Target, large ribosomal subunit protein uL22 from Mycoplasmopsis pulmonis: MEVRALLKTVRVSSKKASLVANLFRHQSTANAISILKNTNKKSAPIFLKILNSAISNAVNNHGLDASKLYVSNVMVNEGPTLKRFQPHSQGRATRILKRTSHLSVMVSER

Starting binder, a 122-residue nanobody (VHH): QVQLQESGGGLVQPGGSLRLSCAASGFTGEPLSMSWVRQAPGEGREWVSSINAKSGRTYYDDSVKGRFTIARDNVKNTLYLLMDSLKSDDTAVYYCTTLYRDARDGLLEFVWGQGTQVTVSS

Predicted complex (target, then binder):
């Protein structure tokens, strides 16, 4: 049984988030928590919250054994690109693109 | 901060029995799962048994089924491992570990005790 947690439209580029996803995919939940806590990247605390949600649901709602849980997959999908304008001192606005991602963490028993 | 302290280990003969205890203190949240893990000299850590904090469901490694019993005393916040029919292969340091949710930040954490030595020899 695989338990998923998803957070849509996170303000992190999919390329940057994928690098962090690769660090903890397929790890035990204990190792994954440690990796994310010690990773100094914007997406790491976000993945940690998603991972916490998946683990809590697996243990509390589905009765899975926490000591056997591992990260069976981490998915990073490109989300919408948000468009912003930054005021310029000469009266022109500069268009700024803010990339987003949809982040999923799946846990399963071994 | 949660702290776990194991006790009850010792030297026993094959076929003997021991009861391990794991006292938990410093709770600022709730446990989700509690487990026993063992490590023999020169070996990696081996999962032994777990109990789900909410449902009370228990889980055992095949090597200990029918010989070991995991139990929890919710009032004393103590986890037990009753070990019967001990074999030389059961010789290891036994660790208690708990997955708990810290009420202050809502994050999950695995907490480990320091371990208690169990030695089975004639």
């Amino acid at each position: 049984m695989e338990v998923r947690a998803l957070l849509k439209t996170v303000r992190v580029s999919s390329k940057k988030a994928s690098l962090v996803a690769n660090l903890f995919r397929h790890q035990s939940t204990a190792n994954a928590i440690s990796i994310l806590k010690n990773t100094n990247k914007k997406s790491a605390p976000i993945f940690l919250k998603i991972l916490n949600s998946a683990i809590s649901n697996a243990v509390n709602n589905h009765g899975l054994d926490a000591s056997k849980l591992y990260v069976s997959n981490v998915m990073v999908n490109e989300g919408p690109t948000l468009k912003r304008f930054q005021p310029h001192s000469q009266g022109r606005a500069t268009r700024i693109l803010k990339r987003t991602s949809h982040l999923s963490v799946m846990v399963s028993e071994r | 901060q949660v702290q776990l302290q194991e006790s009850g280990g010792g030297l026993v003969q094959p076929g003997g029995s021991l009861r391990l205890s794991c006292a938990a203190s410093g709770f600022t949240g709730e446990p989700l799962s509690m487990s026993w893990v063992r490590q023999a000299p020169g070996e990696g850590r081996e999962w032994v048994s777990s109990i789900n904090a909410k449902s009370g469901r228990t889980y055992y490694d095949d090597s200990v089924k029918g010989r070991f019993t995991i139990a929890r005393d919710n009032v004393k916040n103590t986890l037990y491992l009753l070990m019967d029919s001990l074999k030389s292969d059961d010789t290891a340091v036994y660790y208690c570990t708990t997955l708990y949710r810290d009420a202050r930040d809502g994050l999950l954490e695995f907490v480990w005790g320091q371990g208690t030595q169990v030695t089975v020899s004639s």

Numbering runs sequentially along each chain, with no antibody scheme applied. The site is mostly helical. The binder's CDR3 lies against target Thr29, Ala30, Ile33, Leu48, Asn52, Ile55 and Ala66, a largely nonpolar surface. CDR2 hydrogen bonds in and around the target's Gly63 to Asp65 loop, while CDR1 touches target Ser56.

All structures and binding effects described here are computed, and nothing has been measured.

## Candidate 1: L108T

L108T is predicted to hurt binding. In the template, meaning the best design so far, CDR3 Leu108 rests against target Asn52 and Ile55. Threonine is shorter, more polar and branched close to the backbone, so it probably cannot cover the same surface. The variant has no reliable bound structure in which to check this.

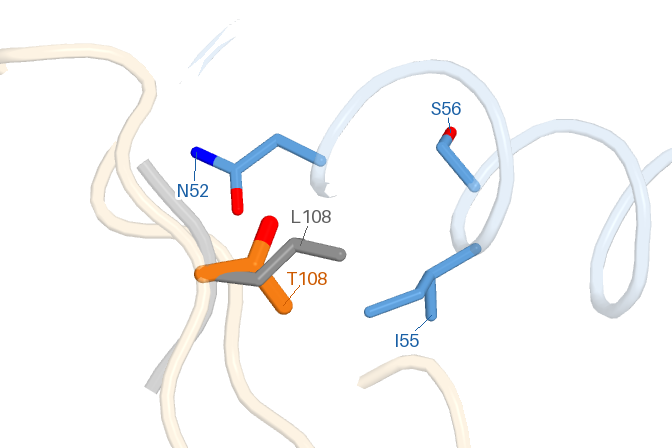
L108T laid onto the template's pose near target Asn52, Ile55 and Ser56, with the old side chain gray, the new one orange and target residues blue. Here and below, any dashes link polar atoms that lie close in one sampled model; the text counts only contacts that most of the models share.

## Candidate 2: F110L

Introducing F110L decreases predicted affinity. The ring of CDR3 Phe110 covers target Thr29, Ala30 and Ile33, whereas the leucine variant cannot be placed with confidence. Leucine is still hydrophobic, which suggests that this patch also needs the size or flat face of a ring.

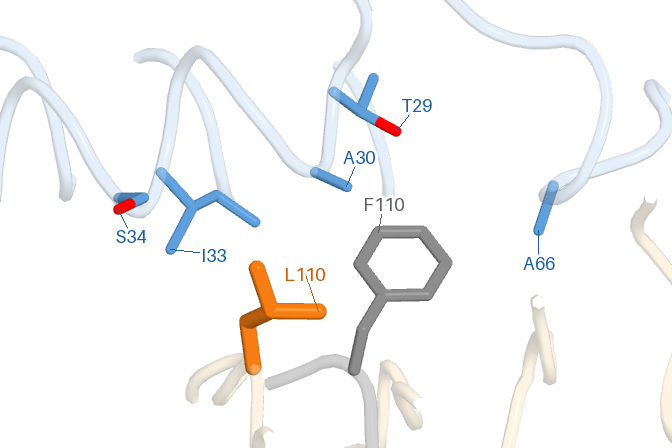
F110L beside target Thr29, Ala30 and Ile33.

## Candidate 3: R101Y+L107K

The R101Y+L107K variant's predicted affinity is roughly maintained. In CDR3, Arg101 hydrogen bonds to target Ser56 and Leu107 lies against target Leu48 and Asn52. Neither replacement holds a steady contact.

The binder shifts, so that its Ser33 bonds to target Ser67 and its Arg45 backbone to target Asn31, while its Leu32 and Trp47 lose their contacts. The gains may offset the losses, and the template stays.

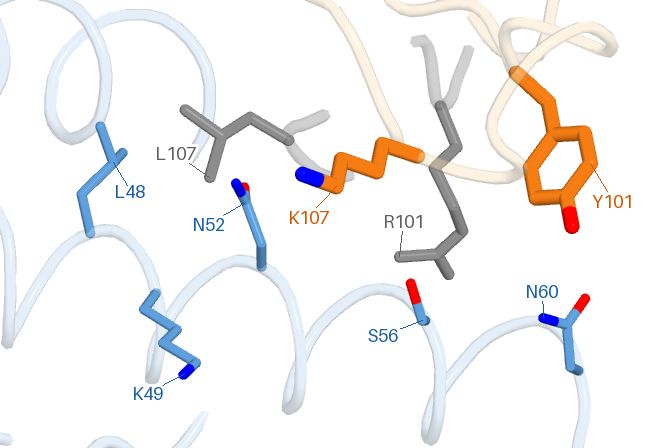
R101Y+L107K near target Leu48, Asn52 and Ser56.

## Candidate 4: L108F

With L108F, the binder is expected to bind about equally well. Where leucine meets target Asn52 and Ile55, phenylalanine sits on target Ser56, and the binder shifts with the same exchange of outlying contacts as in candidate 3. A larger hydrophobic residue seems tolerable here, but it brings no advantage and is not kept.

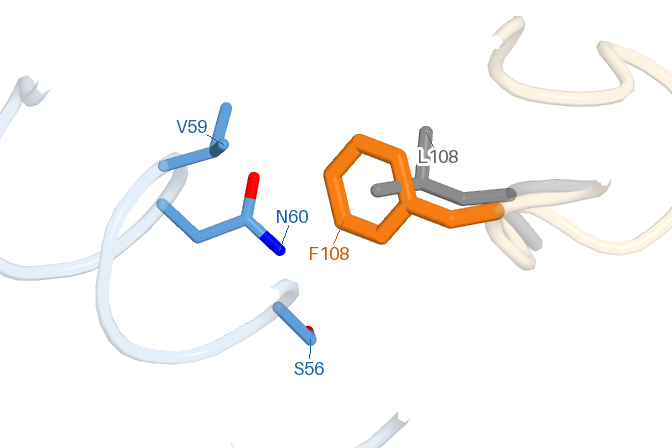
L108F near target Ser56, Val59 and Asn60, with the old binder laid onto the new pose.

## Candidate 5: E109D

In the model, E109D helps binding. CDR3 Glu109 only grazes target Lys37, but aspartate forms a salt bridge with it. The charge is the same, so the likely difference is geometry: one less methylene may position the carboxylate better and leave less flexibility to lose on binding. This becomes the template.

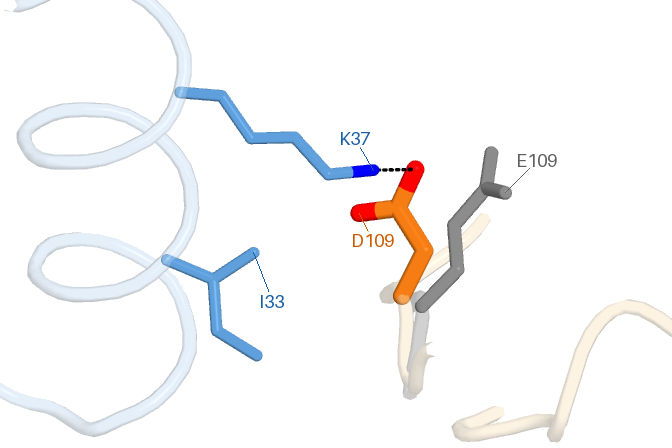
E109D with target Ile33 and Lys37.

## Candidate 6: L107Y+L108Q

Introducing L107Y+L108Q sharply decreases computed affinity. In this template, Leu107 only brushes target Leu48 and Asn52, while Leu108 packs against target Asn52 and Ile55 and bonds to that asparagine through its backbone. No dependable pose emerges for the variant. A polar residue at 108 is a plausible culprit given L108T, but the tyrosine could contribute too.

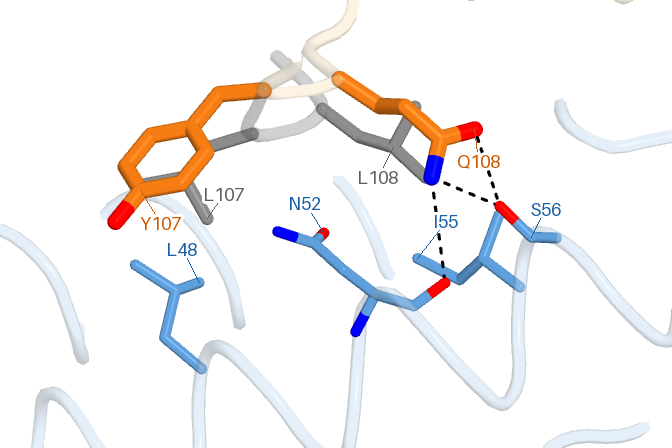
L107Y+L108Q beside target Leu48, Asn52 and Ile55.

## Candidate 7: N52Y

The N52Y variant's predicted affinity falls steeply. The binder's own Asn52, in CDR2, hydrogen bonds to the backbone of target Val59. A backbone partner has little freedom to adjust, and tyrosine puts its polar group much farther out, so it probably loses the bond and crowds the adjoining loop. Its actual placement is uncertain.

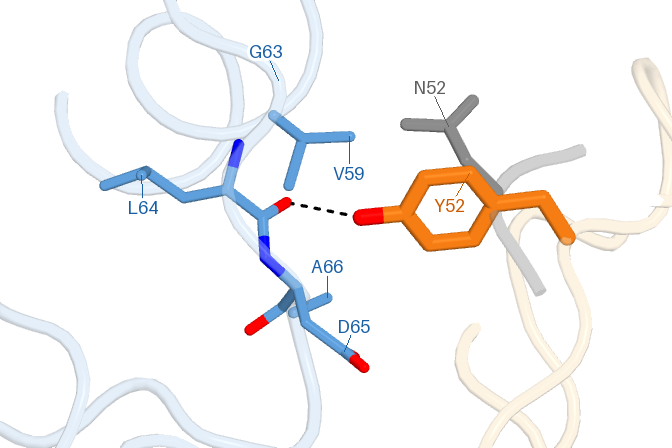
N52Y near target Val59, Gly63 and Leu64.

## Candidate 8: S50Y

If S50Y is made, the binder is expected to bind worse. CDR2 Ser50 hydrogen bonds to both target Asp65 and Ser67. Tyrosine retains a hydroxyl, but there is probably little room for its ring at such close range. The modelled complex is too uncertain to show new contacts.

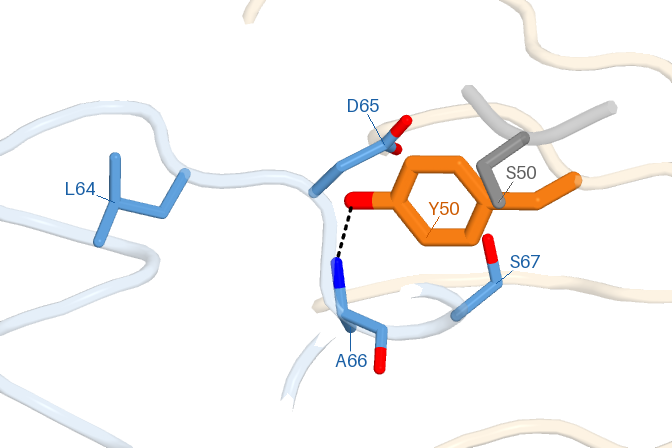
S50Y beside target Asp65, Ala66 and Ser67.

## Candidate 9: F110W

F110W is computed to help binding. Phenylalanine offers only packing, against target Thr29, Ala30 and Ile33. Tryptophan hydrogen bonds to target Thr29 and lies across target Ala30, Ala66 and Ser67, so a broader ring with an NH donor appears to suit this partly polar patch.

The gain comes despite three lost hydrogen bonds: binder Ser35 to target Ser67, binder Trp47 to target Asp65, and the binder's Leu108 backbone to target Asn52. F110W joins E109D in the template.

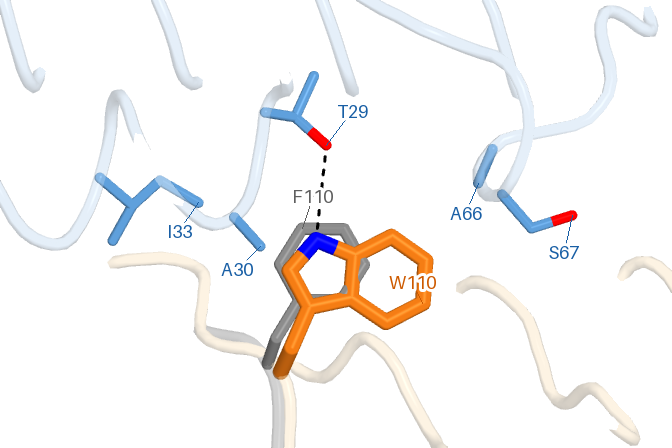
F110W among target Thr29, Ala30, Ile33, Ala66 and Ser67.

## Candidate 10: L108H

Introducing L108H greatly decreases predicted affinity. Leu108 still lies on target Asn52 and Ile55 in the template, and the histidine variant finds no convincing pose. Since phenylalanine is tolerated in an earlier template, polarity is a likelier problem than the ring itself. Burying imidazole nitrogens without partners is costly.

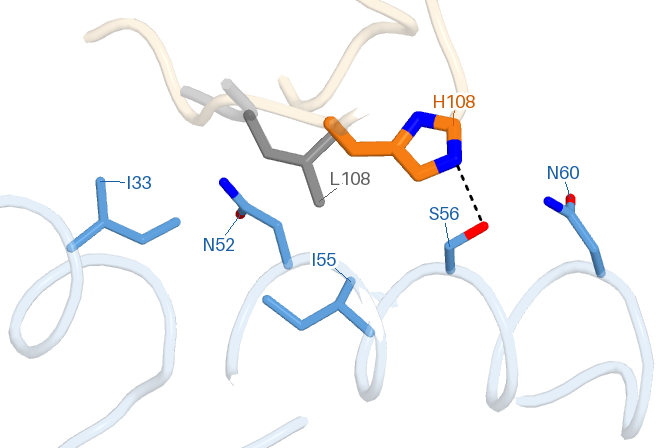
L108H near target Asn52, Ile55 and Ser56.

## Candidate 11: P31I+S55G

The P31I+S55G variant's predicted affinity increases greatly. Neither binder position, 31 in CDR1 or 55 in CDR2, has a stable target contact before or after. The changes appear nearby: binder Glu30 gains a hydrogen bond to target Asn60, and binder Asn52 switches from the backbone of target Val59 to that of Leu64. Framework Trp47 loses its bond to target Ser67 and its packing against target Lys68.

Removing proline and adding glycine both widen the available backbone conformations, which may let the loops settle better. Neither substitution can be credited alone, and both enter the template.

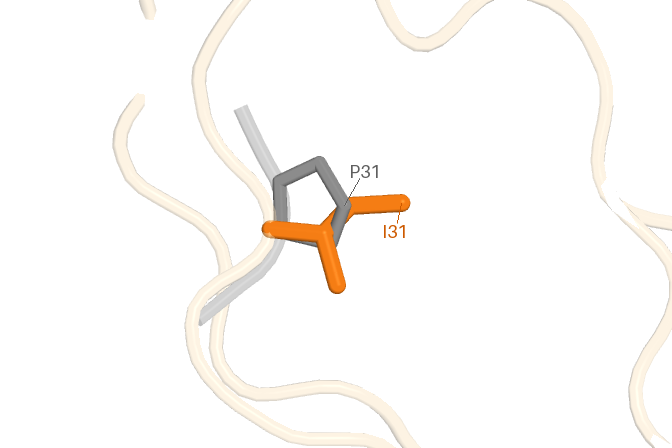
P31I, with no target residue close enough to be drawn.

## Candidate 12: K54N+D109Y

With K54N+D109Y, the binder is expected to bind far worse. CDR2 Lys54 leans on target Asn60, and CDR3 Asp109 pairs with target Lys37. The variant gives no trustworthy pose, but neutral tyrosine cannot keep the salt bridge. That loss would fit candidate 5, although shortening residue 54 may matter as well.

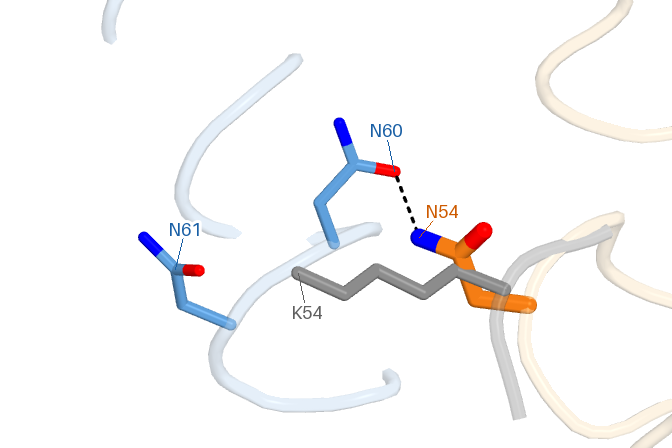
K54N with target Asn60 and Asn61.

## Candidate 13: L99V

L99V badly hurts modelled binding. CDR3 Leu99 makes only light contact with target Ile55 and Ala66, and the valine variant cannot be reliably positioned. Such slight contacts do not explain so large a loss. Leucine may instead support the shape of CDR3.

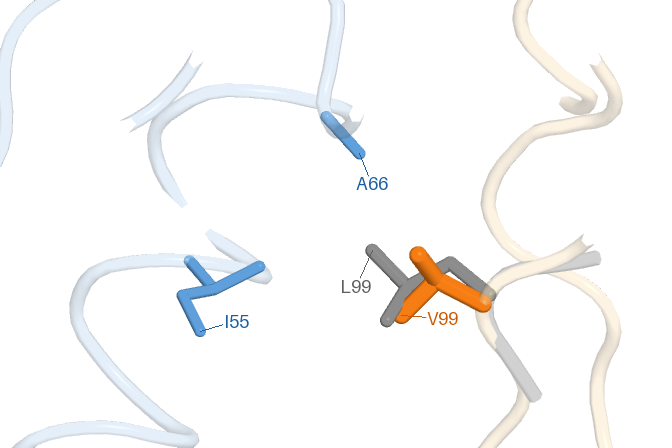
L99V near target Ile55 and Ala66.

## Candidate 14: L32Y+R57H

Introducing L32Y+R57H lowers predicted affinity. CDR1 Leu32 rests on target Ser56, and tyrosine keeps that contact, adds a hydrogen bond to it and reaches target Asn60. Binder residue 57 skims target Gly63 as either arginine or histidine.

However, binder Glu30 loses its bond to target Asn60. The tyrosine may be displacing a more useful partner, though an effect of R57H cannot be excluded.

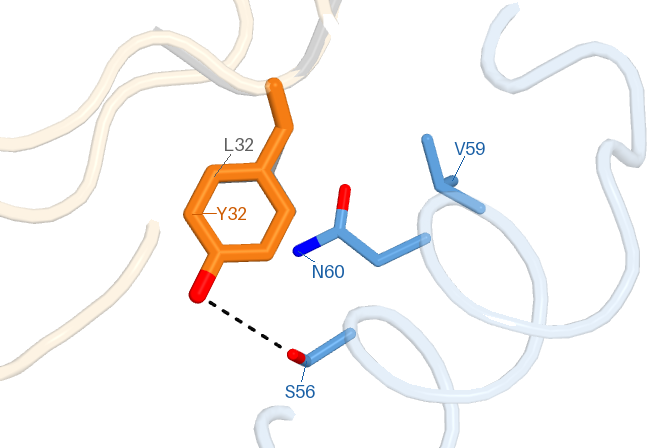
L32Y beside target Ser56, Val59 and Asn60.

## Candidate 15: S35R+R57G

The S35R+R57G variant's computed affinity drops sharply. Binder residue 35 hardly touches target Ser67 before or after, and Gly57 gives up arginine's faint contact with target Gly63. Binder Trp47 regains its bond to target Ser67, but Trp110 loses its bond to target Thr29. A bulky Arg35 might disturb CDR3, yet the contacts only partly explain the size of the drop.

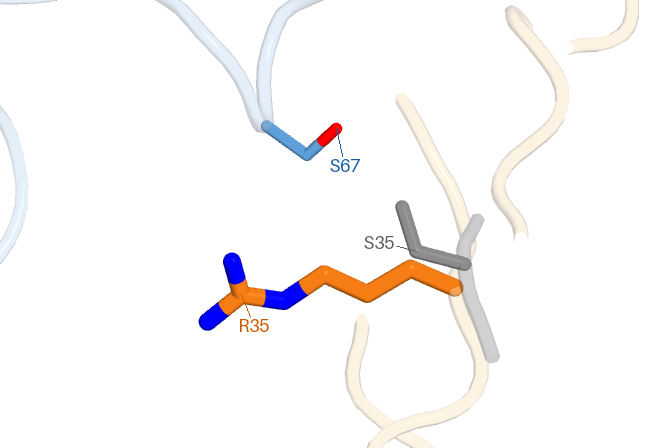
S35R next to target Ser67.

## Candidate 16: E30T+Y59I

If E30T+Y59I is made, binding is predicted to be much weaker. Binder Thr30 does not keep glutamate's bond to target Asn60. In CDR2, Ile59 still packs against target Asp65 but lacks tyrosine's bond to the target Gly63 backbone, which binder Arg57 takes over.

The bonds from binder Ser50 to target Ser67 and from binder Trp110 to target Thr29 also disappear. The damage seems spread across the polar network and cannot be assigned to one substitution.

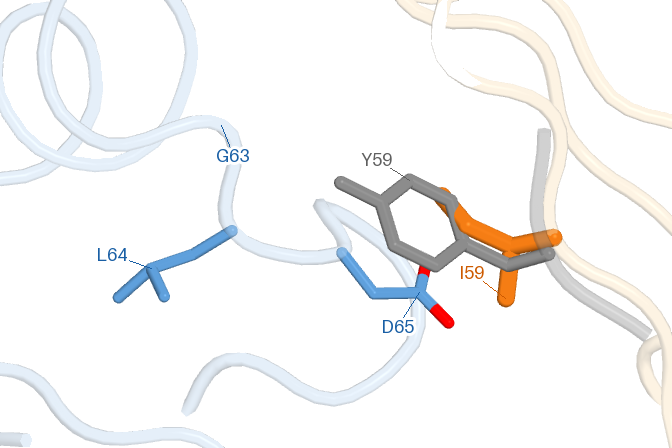
Y59I beside target Gly63, Leu64 and Asp65.

## Candidate 17: W110Y

W110Y is predicted to hurt binding. Like tryptophan, tyrosine hydrogen bonds to target Thr29 and covers Ala30, but it contacts target Ile33 in place of Ala66. The hydrogen bond alone therefore seems insufficient, and the indole's larger surface and reach probably count too.

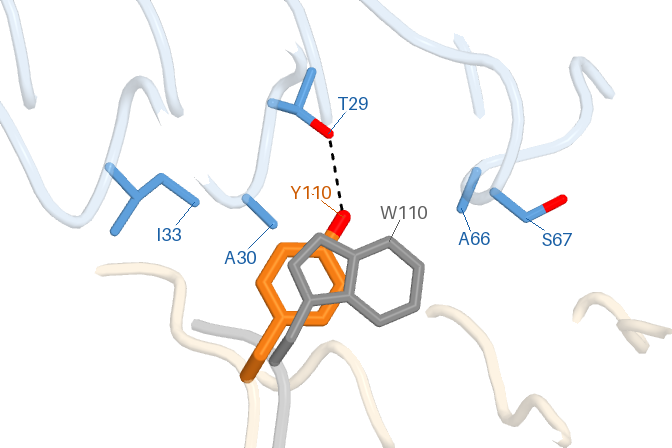
W110Y among target Thr29, Ala30, Ile33 and Ala66.

## Candidate 18: Y59S+R101K

Introducing Y59S+R101K decreases modelled affinity. Binder Ser59 hydrogen bonds to target Asp65, replacing tyrosine's packing there and its bond to the target Gly63 backbone. Binder Lys101 keeps arginine's charge but only grazes target Ser56 instead of bonding to it.

Binder Asn52 and Arg57 both pick up the target Gly63 backbone, and Arg57 forms a salt bridge with the target's Glu109, while binder Trp110 loses its bond to target Thr29. The new contacts apparently do not repay the old ones, and the template is unchanged.

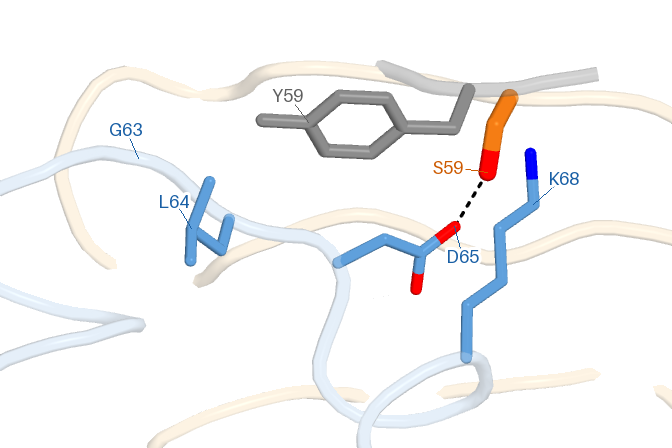
Y59S near target Gly63, Leu64, Asp65 and Lys68.

## The resulting design

The best design overall is candidate 11, which carries P31I+S55G+E109D+F110W. It is predicted to bind far better than the starting nanobody, with a confidently modelled interface.

Final sequence: QVQLQESGGGLVQPGGSLRLSCAASGFTGEILSMSWVRQAPGEGREWVSSINAKGGRTYYDDSVKGRFTIARDNVKNTLYLLMDSLKSDDTAVYYCTTLYRDARDGLLDWVWGQGTQVTVSS

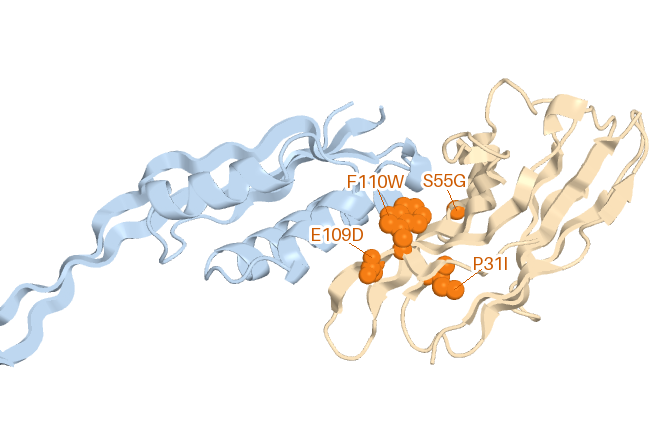
The whole final complex, with the target pale blue, the binder pale orange and the side chains that differ from the start as orange spheres.

## What this target wants

In CDR3, the predictions favor tryptophan at 110 to span target Ala30 and Ala66 while bonding to Thr29, and aspartate at 109 to pair with target Lys37. Binder position 108 calls for a sizeable hydrophobic residue, with leucine covering target Asn52 and Ile55. Binder Leu99 is worth keeping despite its light contact. Binder Arg101 and Leu107 meet target Ser56 and Leu48 respectively, although replacing both is tolerated in the starting design.

Around the target's loop, the models favor small polar residues at binder positions 50 and 52, bonding to target Ser67 and the Leu64 backbone, and tyrosine at 59 to reach the target Gly63 backbone. They also favor binder Ile31 and Gly55 together, a pairing that accompanies the bond from binder Glu30 to target Asn60.

The predictions argue against polar residues at binder position 108, tyrosine at 50 or 52, valine at 99 and smaller side chains at 110. They also warn against gaining a local contact at the expense of the existing hydrogen bonds to target Thr29 or Asn60.